Researcher: The target is cytochrome c from a Deltaproteobacteria bacterium.
Target sequence: MRRVLPLVLVAACNTSTGAGSSVDGADLYAKFCAPCHGVAGKPDATMIARLGVRDLTSPELRARITPALIDYQIRAGSQNKLMPSFAGAFTDEQIKAIAEYVASPKFLAR
Starting minibinder sequence: QNNNDSDDDEEESERRRKKFEKIIKQIIKLSNLLDENSDTKDLQKRFDSLKKRLKELEKQMPEFNDQEFFLYAYASQQLEKLEKKLRKRQ

The predicted pose of the binder on its target:
């Protein structure tokens, strides 16, 4: 059982030595998303009222959230254009990492 | 006389929004390059260009709508963080 993992899965399982050293979704969120959405995903009242910044902790969003939904929002920006498009600013791997972090239960577990 | 102020304002606002988006994308790219320990000479030149472009947009601040004030504040904050990182690497 463990001996199968070192031979086959070492190349598939634990190899993160590629160009993905900047692929930490929590770190990327803290650096680039938290200024608007808040560190814990809850923006301050001014951001909600004036700019419509989405509360990422709301029950309505959490009930339907998926990594694909977040990935799309990051790439497209919001329909009212208040959230800019980040397509081309992040790599596909970085967008995926942010989306998986935000959609995950650990985003809420603070 | 033909009064086109509202059409001109919308056109200028859209031009500013696109410029802010481009600057923000380039700041993020530059931050990633700095994290990868890329050559700092090229990064400093790119930083100086972004700072100049943001200052040119700043001159239009009396005309900013709420979105443009937000984009300016976000770009300024991210650029300041990037400047501090560049100084620490020198």
């Amino acid at each position: 059982m463990r001996r199968v993992l070192p031979l086959v899965l070492v190349a598939a399982c634990n190899t993160s030595t590629g160009a993905g050293s900047s692929v930490d979704g929590a770190d990327l969120y803290a650096k680039f998303c938290a200024p608007c959405h808040g560190v814990a995903g809850k923006p301050d009242a001014t951001m909600i009222a004036r700019l419509g910044v989405r509360d990422l902790t709301s029950p309505e969003l959490r009930a339907r959230i998926t990594p694909a939904l977040i990935d799309y929002q990051i790439r497209a920006g919001s329909q009212n254009k208040l959230m800019p498009s980040f397509a081309g600013a992040f790599t596909d791997e970085q967008i995926k990492a942010i989306a998986e972090y935000v959609a995950s239960p650990k985003f809420l577990a603070r | 006389q033909n009064n086109n102020d509202s059409d001109d304002d919308e056109e200028e606002s859209e031009r500013r929004r696109k410029k802010f988006e481009k600057i923000i994308k380039q700041i993020i790219k530059l931050s990633n390059l700095l994290d990868e320990n890329s050559d700092t000479k090229d990064l400093q030149k790119r930083f100086d260009s972004l700072k100049k472009r943001l200052k040119e947009l700043e001159k239009q601040m009396p005309e900013f709508n709420d979105q443009e004030f937000f984009l300016y504040a976000y770009a300024s904050q991210q650029l300041e963080k990037l400047e501090k990182k560049l100084r620490k690497r020198q």
Structures and effects alike are computed here: each effect is an interface score from a structure prediction model, and no experiment has confirmed any of them.

Take Glu21Gln first. Glu21 sits in the binder's helix 1 and packs against the target's Pro84. Is this design worth synthesizing if my goal is tighter binding?

Modeller: Probably not; predicted binding looks unchanged, so the starting design remains the baseline. Gln21 still packs against the target's Pro84. The two side chains are nearly the same size, and the model shows no salt bridge here for the lost charge to break, which likely explains the tie.

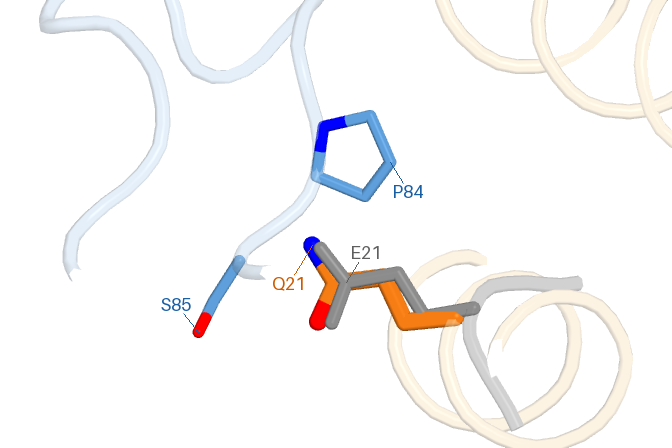
Glu21Gln beside the target's Pro84 and Ser85, with the old side chain in gray, the new one in orange and the target's residues in blue. The close-ups each come from a single predicted structure, whose polar contacts are dashed; a bond that most other predictions lack is treated as absent in the text.

Researcher: Next, Phe70Ala. Phe70 is in the binder's helix 3 and packs on the target's Cys36, Met47 and Leu51. Describe the binding consequence.

Modeller: Improvement, by prediction, and Phe70Ala is carried into the new baseline. Ala70 touches only the target's Leu51. Elsewhere, the binder's Arg17 loses its contact with the target's Lys81, and the binder's Asp35 loses a salt bridge with the target's Lys31. A gain despite fewer contacts isn't explained by the contacts themselves; perhaps the large aromatic ring was a poor fit here.

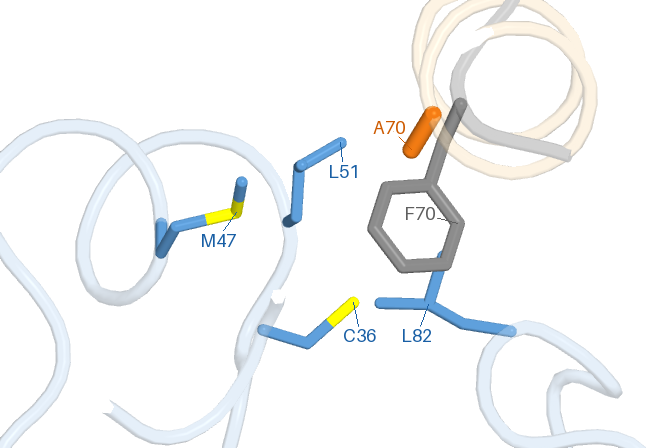
Phe70Ala, shown with the target's Cys36, Met47, Leu51 and Leu82.

Researcher: Now a pair, Lys18Ala/Gln67Ser. Lys18, in helix 1, places its positive charge near the target's Lys81, which is also positive. Gln67, in helix 3, packs on the target's Leu82. Might this design be expected to bind the target more poorly?

Modeller: No; it is predicted to bind better, and both substitutions join the baseline. Ala18 makes no lasting contact with the target, and Ser67 only grazes the target's Leu51 and Leu82. Elsewhere, the binder's Glu21 now reaches the target's Ser85, and the binder's Lys29 packs on the target's Ala89. Removing a like-charge clash may help, but the two changes arrive together, so neither can be credited alone.

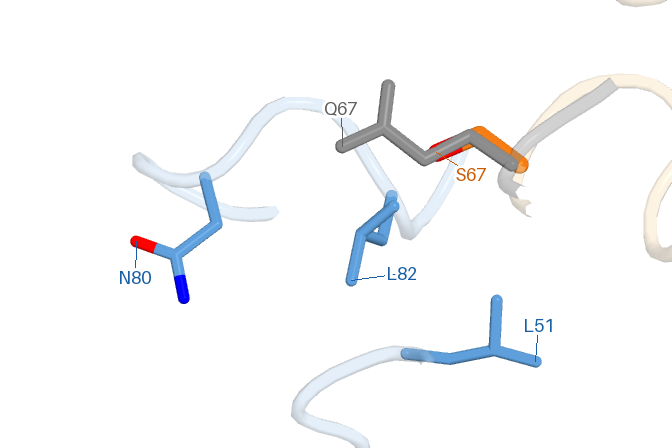
Gln67Ser, shown with the target's Leu51, Asn80 and Leu82.

Researcher: Consider Lys25Glu, in helix 1. Lys25 packs on the target's Phe86 and Ala89, and its side chain hydrogen-bonds to the backbone of the target's Ala87. Is it worth synthesizing for tighter binding?

Modeller: No, it probably binds much worse, so the baseline stands. Glu25 packs on the target's Gly88 and Ala89 but has no hydrogen bond to Ala87. The binder's Glu21 also loses its contacts with the target's Ser85, and the binder's Asn32 its hydrogen bond to the target's Gln94. The likely reason is that the shorter, oppositely charged side chain cannot replace what lysine does here.

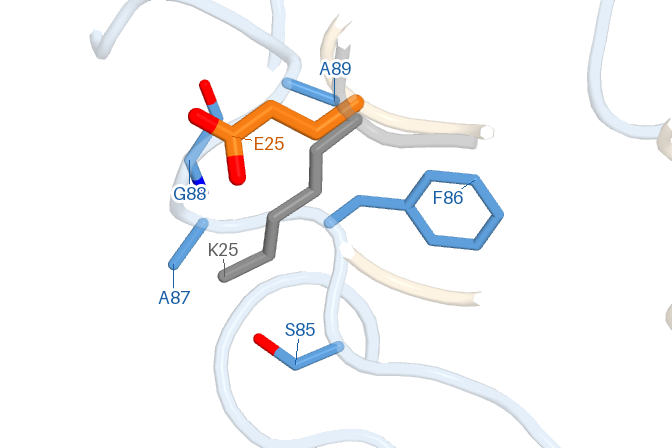
Lys25Glu, shown with the target's Ser85, Phe86, Ala87, Gly88 and Ala89.

Researcher: Glu21Gln comes up again, now on the changed baseline. Glu21 currently packs on the target's Pro84 and Ser85 and hydrogen-bonds to the backbone of Ser85. A verdict on the consequence?

Modeller: Decline, according to the model, so Glu21 stays. Gln21 keeps the target's Pro84 but loses both contacts with Ser85. The same swap was neutral on the starting design, where Glu21 had no contact with Ser85, so the lost hydrogen bond is a plausible cause.

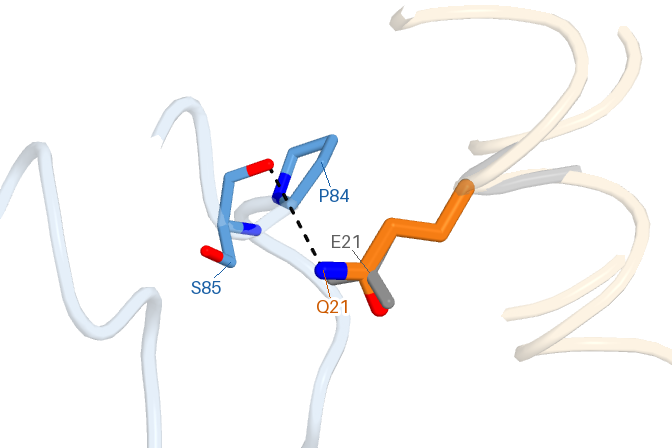
Glu21Gln on the later baseline, shown with the target's Pro84 and Ser85.

Researcher: What about Arg17Phe? Arg17 lies early in helix 1 and packs on the target's Lys81. Might this design bind more poorly?

Modeller: Yes, much poorer binding is expected, and the baseline is unchanged. The model doesn't settle on a reliable placement for this design, so there are no new contacts to interpret and the cause stays open.

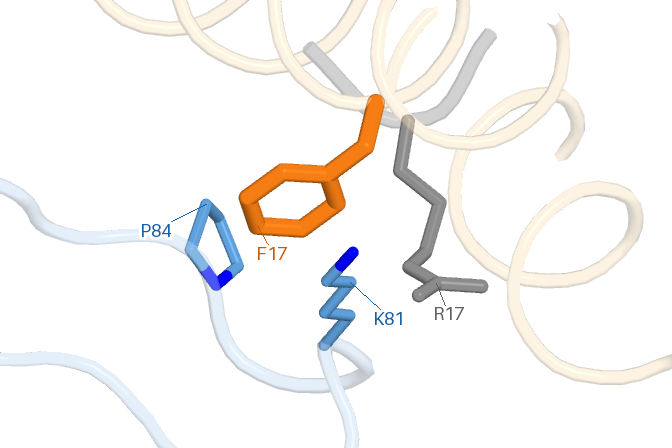
Arg17Phe, shown with the target's Lys81 and Pro84.

Researcher: Then Glu21Lys/Ser31Lys, both in helix 1. Glu21 has the Pro84 and Ser85 contacts already described; Ser31 makes only slight contact with the target's Phe32. Worth synthesizing for tighter binding?

Modeller: No, it probably binds far worse, and the baseline holds. Again the predicted placement is too uncertain to read contacts from. Lys21 would bring a positive charge towards the target's Lys81, which may contribute, but the paired design can't separate the two substitutions.

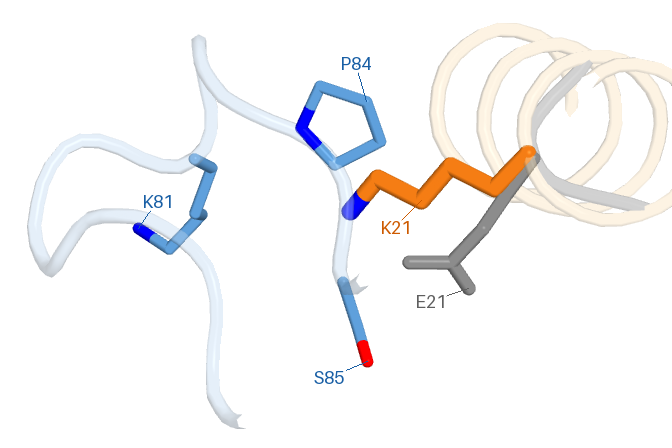
Glu21Lys laid onto the earlier design's pose, shown with the target's Lys81, Pro84 and Ser85.

Researcher: Another pair, Leu71Met/Gln78Asn, in helix 3. Leu71 packs on the target's Pro84. Gln78 packs on the target's Phe32 and hydrogen-bonds to the backbone of the target's Lys31. The consequence?

Modeller: Decline, and a large one by prediction; neither change is kept. Met71 shifts to the target's Lys81 and Leu82. Asn78 still packs on Phe32 but loses the hydrogen bond to Lys31, perhaps because its side chain is shorter. That loss may matter, though the pair leaves the blame unassigned.

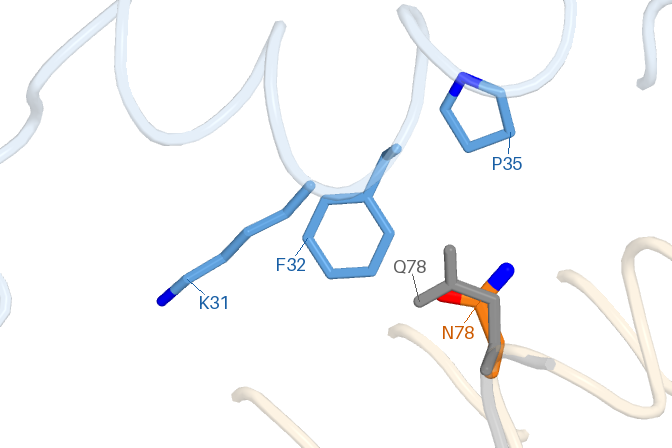
Gln78Asn, shown with the target's Lys31, Phe32 and Pro35.

Researcher: Back to position 21 with Glu21Ile, which swaps the charged side chain for a greasy one beside the target's Pro84 and Ser85. Might it bind more poorly?

Modeller: Yes, poorer binding is expected, so glutamate remains. Ile21 packs on the target's Pro84, but its hydrocarbon side chain cannot form the hydrogen bond to the Ser85 backbone. As with glutamine on this baseline, losing that bond is the likely cost.

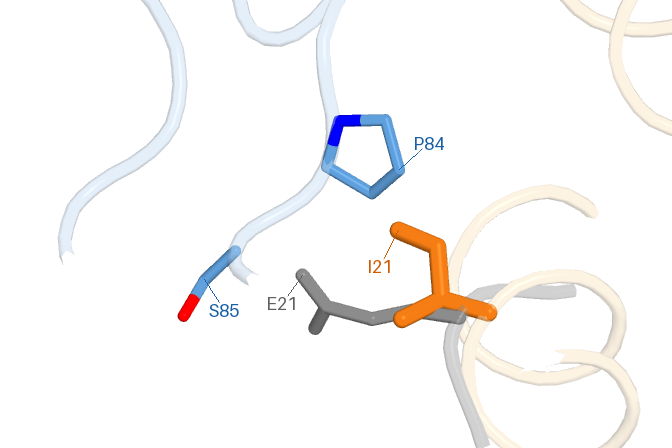
Glu21Ile, shown with the target's Pro84 and Ser85.

Researcher: Next, Gln77Ile. Gln77 is in helix 3 and packs on the target's Pro35. Is this one worth synthesizing for tighter binding?

Modeller: No, it probably binds far worse, and the baseline stays. Ile77 still packs on the target's Pro35, so the local contact doesn't explain the drop. Farther away, the binder's Glu21 loses its contacts with the target's Ser85 and the binder's Lys29 loses the target's Ala89, while the binder's Ser67 gains a hydrogen bond to the backbone of the target's Lys81. Those distant losses may be part of the answer.

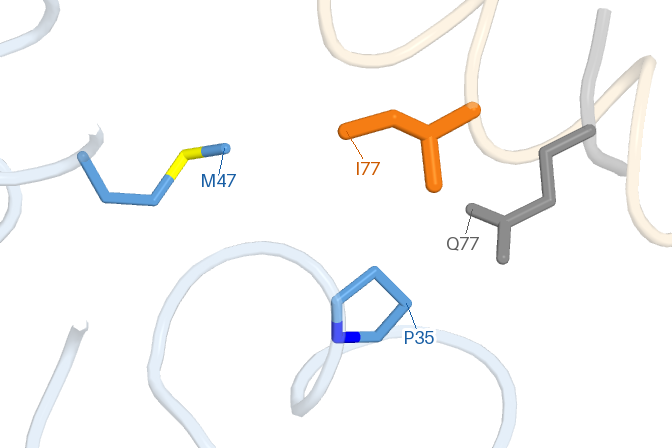
Gln77Ile, shown with the target's Pro35 and Met47.

Researcher: Now Ile28Tyr. Ile28, in helix 1, packs on the target's Phe32, Phe86, Ala89 and Phe90. One word?

Modeller: Decline, again predicted to be large, so Ile28 is retained. No dependable placement emerges, so the new contacts are unknown. Tyrosine is bulkier than isoleucine and carries a polar hydroxyl, which may suit this greasy site poorly.

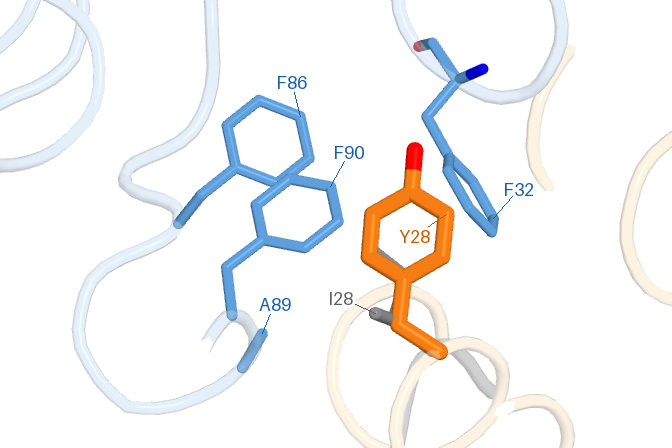
Ile28Tyr laid onto the earlier design's pose, shown with the target's Phe32, Phe86, Ala89 and Phe90.

Researcher: Position 77 again, with Gln77Asn. Gln77 packs on the target's Pro35. Might this design bind more poorly?

Modeller: No; predicted binding is similar, and the baseline is unchanged. Asn77 loses steady contact with the target, while the binder's Ala18 begins to pack on the target's Lys81. The Pro35 contact therefore seems dispensable, and a polar side chain appears acceptable here.

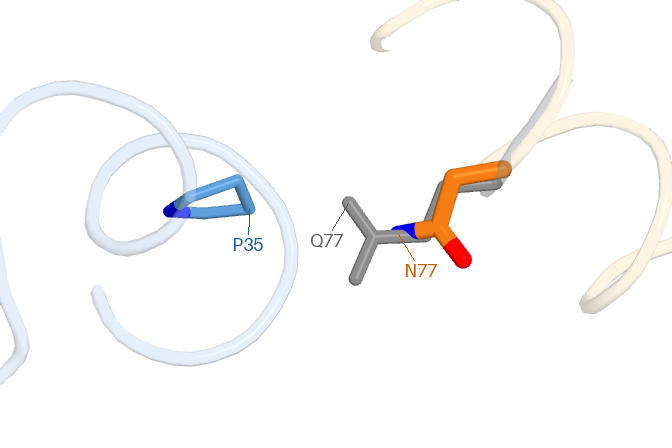
Gln77Asn, shown with the target's Pro35.

Researcher: Try Arg17Asp. Arg17 packs on the target's Lys81, and aspartate would reverse its charge. Worth synthesizing for tighter binding?

Modeller: No, it probably binds worse, so Arg17 stays. Asp17 still packs on the target's Lys81, yet the model shows no salt bridge despite the opposite charges. The contacts don't account for the decline.

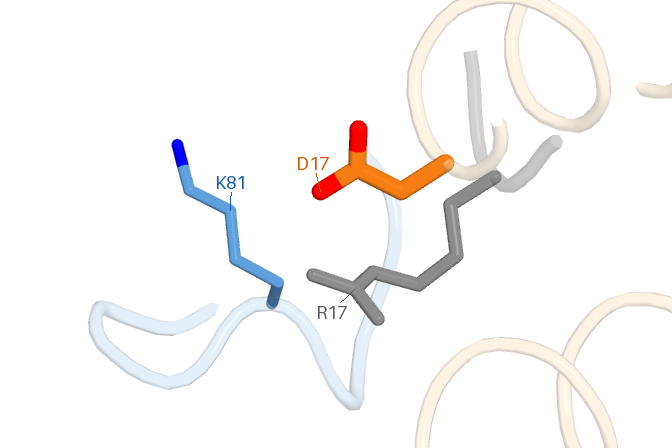
Arg17Asp, shown with the target's Lys81.

Researcher: Now Lys81Arg, on the binder's own Lys81 in helix 3. It makes only marginal contact with the target's Lys31. The consequence?

Modeller: Improvement, by prediction, and Lys81Arg enters the baseline beside Phe70Ala, Lys18Ala and Gln67Ser. Arg81 packs properly on the target's Lys31. Both residues are positive, so charge attraction is not the reason; arginine's larger side chain probably gives more contact.

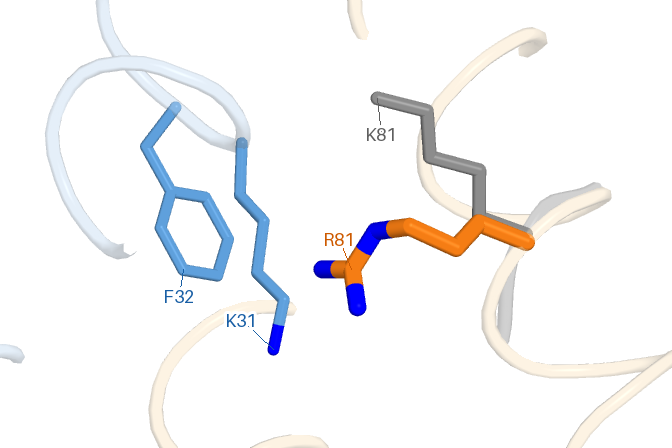
Lys81Arg, shown with the target's Lys31 and Phe32.

Researcher: Consider Arg17Pro. On this baseline, Arg17 packs on the target's Lys81 and its side chain hydrogen-bonds to the backbone of the target's Asn80. Might losing it weaken binding?

Modeller: No; it is predicted to bind better, and Arg17Pro is carried forward. Pro17 still packs on the target's Lys81, but the Asn80 hydrogen bond goes, as does the binder's Lys25 contact with the target's Ser85. Losing a positive charge near Lys81 can't be the whole story, since phenylalanine and aspartate lose it too and fare worse. The contacts leave this gain unexplained.

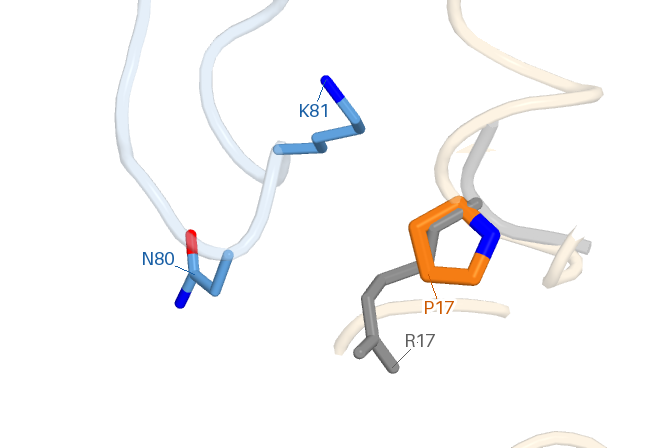
Arg17Pro, shown with the target's Asn80 and Lys81.

Researcher: And Leu71His? Leu71, in helix 3, now packs on the target's Leu82. Is it worth synthesizing for tighter binding?

Modeller: No, it probably binds far worse, and Leu71 is kept. His71 packs on the target's Pro84 and hydrogen-bonds to the backbone of the target's Lys81. Meanwhile the binder's Asp66 loses its salt bridge with the target's Arg50, and the binder's Glu21 and Lys29 lose packing on the target's Pro84 and Ala89. Replacing a greasy side chain with a polar one beside Leu82 is a likely part of the cost.

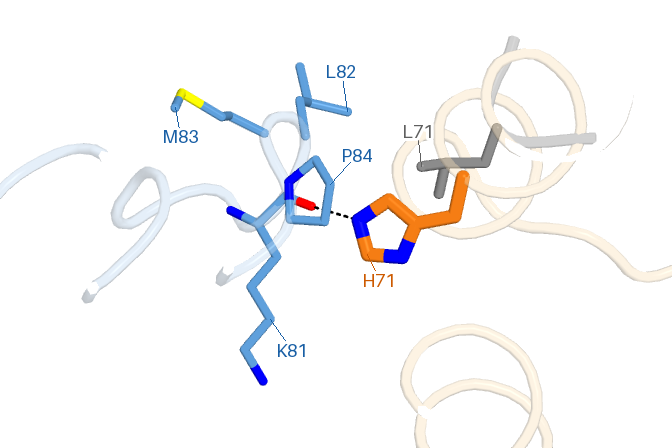
Leu71His, shown with the target's Lys81, Leu82, Met83 and Pro84.

Researcher: Which design comes out best overall?

Modeller: The baseline as it now stands, with Arg17Pro, Lys18Ala, Gln67Ser, Phe70Ala and Lys81Arg. It is predicted to bind far better than the starting design.
Best design sequence: QNNNDSDDDEEESERRPAKFEKIIKQIIKLSNLLDENSDTKDLQKRFDSLKKRLKELEKQMPEFNDSEFALYAYASQQLERLEKKLRKRQ

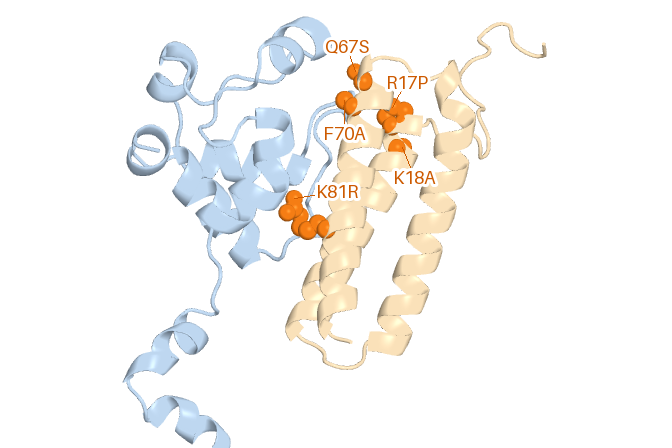
The whole complex, with the target in pale blue, the binder in pale orange and the side chains that differ from the start as orange spheres.

Researcher: So what does this target want from a binder?

Modeller: The predictions favor a greasy core framed by specific polar contacts. In helix 1, position 28 favors isoleucine against the target's Phe32, Phe86, Ala89 and Phe90; tyrosine does badly. Position 25 favors lysine, which reaches the Ala87 backbone, over glutamate. Position 21 favors glutamate, which in the best design bonds to the Ser85 backbone and forms a salt bridge with the target's Lys81. Avoid isoleucine there; glutamine costs binding once the Ser85 contact exists, and lysine is suspect, though tested only alongside Ser31Lys.

In helix 3, position 70 favors small alanine over phenylalanine, and position 71 favors leucine over histidine. Position 77 accepts glutamine or asparagine but not isoleucine. Position 81 favors arginine. Keeping Gln78 seems prudent, though its only substitution came paired with Leu71Met.

Position 17 favors proline over arginine, aspartate or phenylalanine, for reasons the contacts don't reveal. Trimming Lys18 and Gln67 helps as a pair, so their separate worth is unknown. The binder's Asn32, Asp66 and Tyr74 also make polar contacts with the target in the best design, but none has been varied, so their importance is still untested.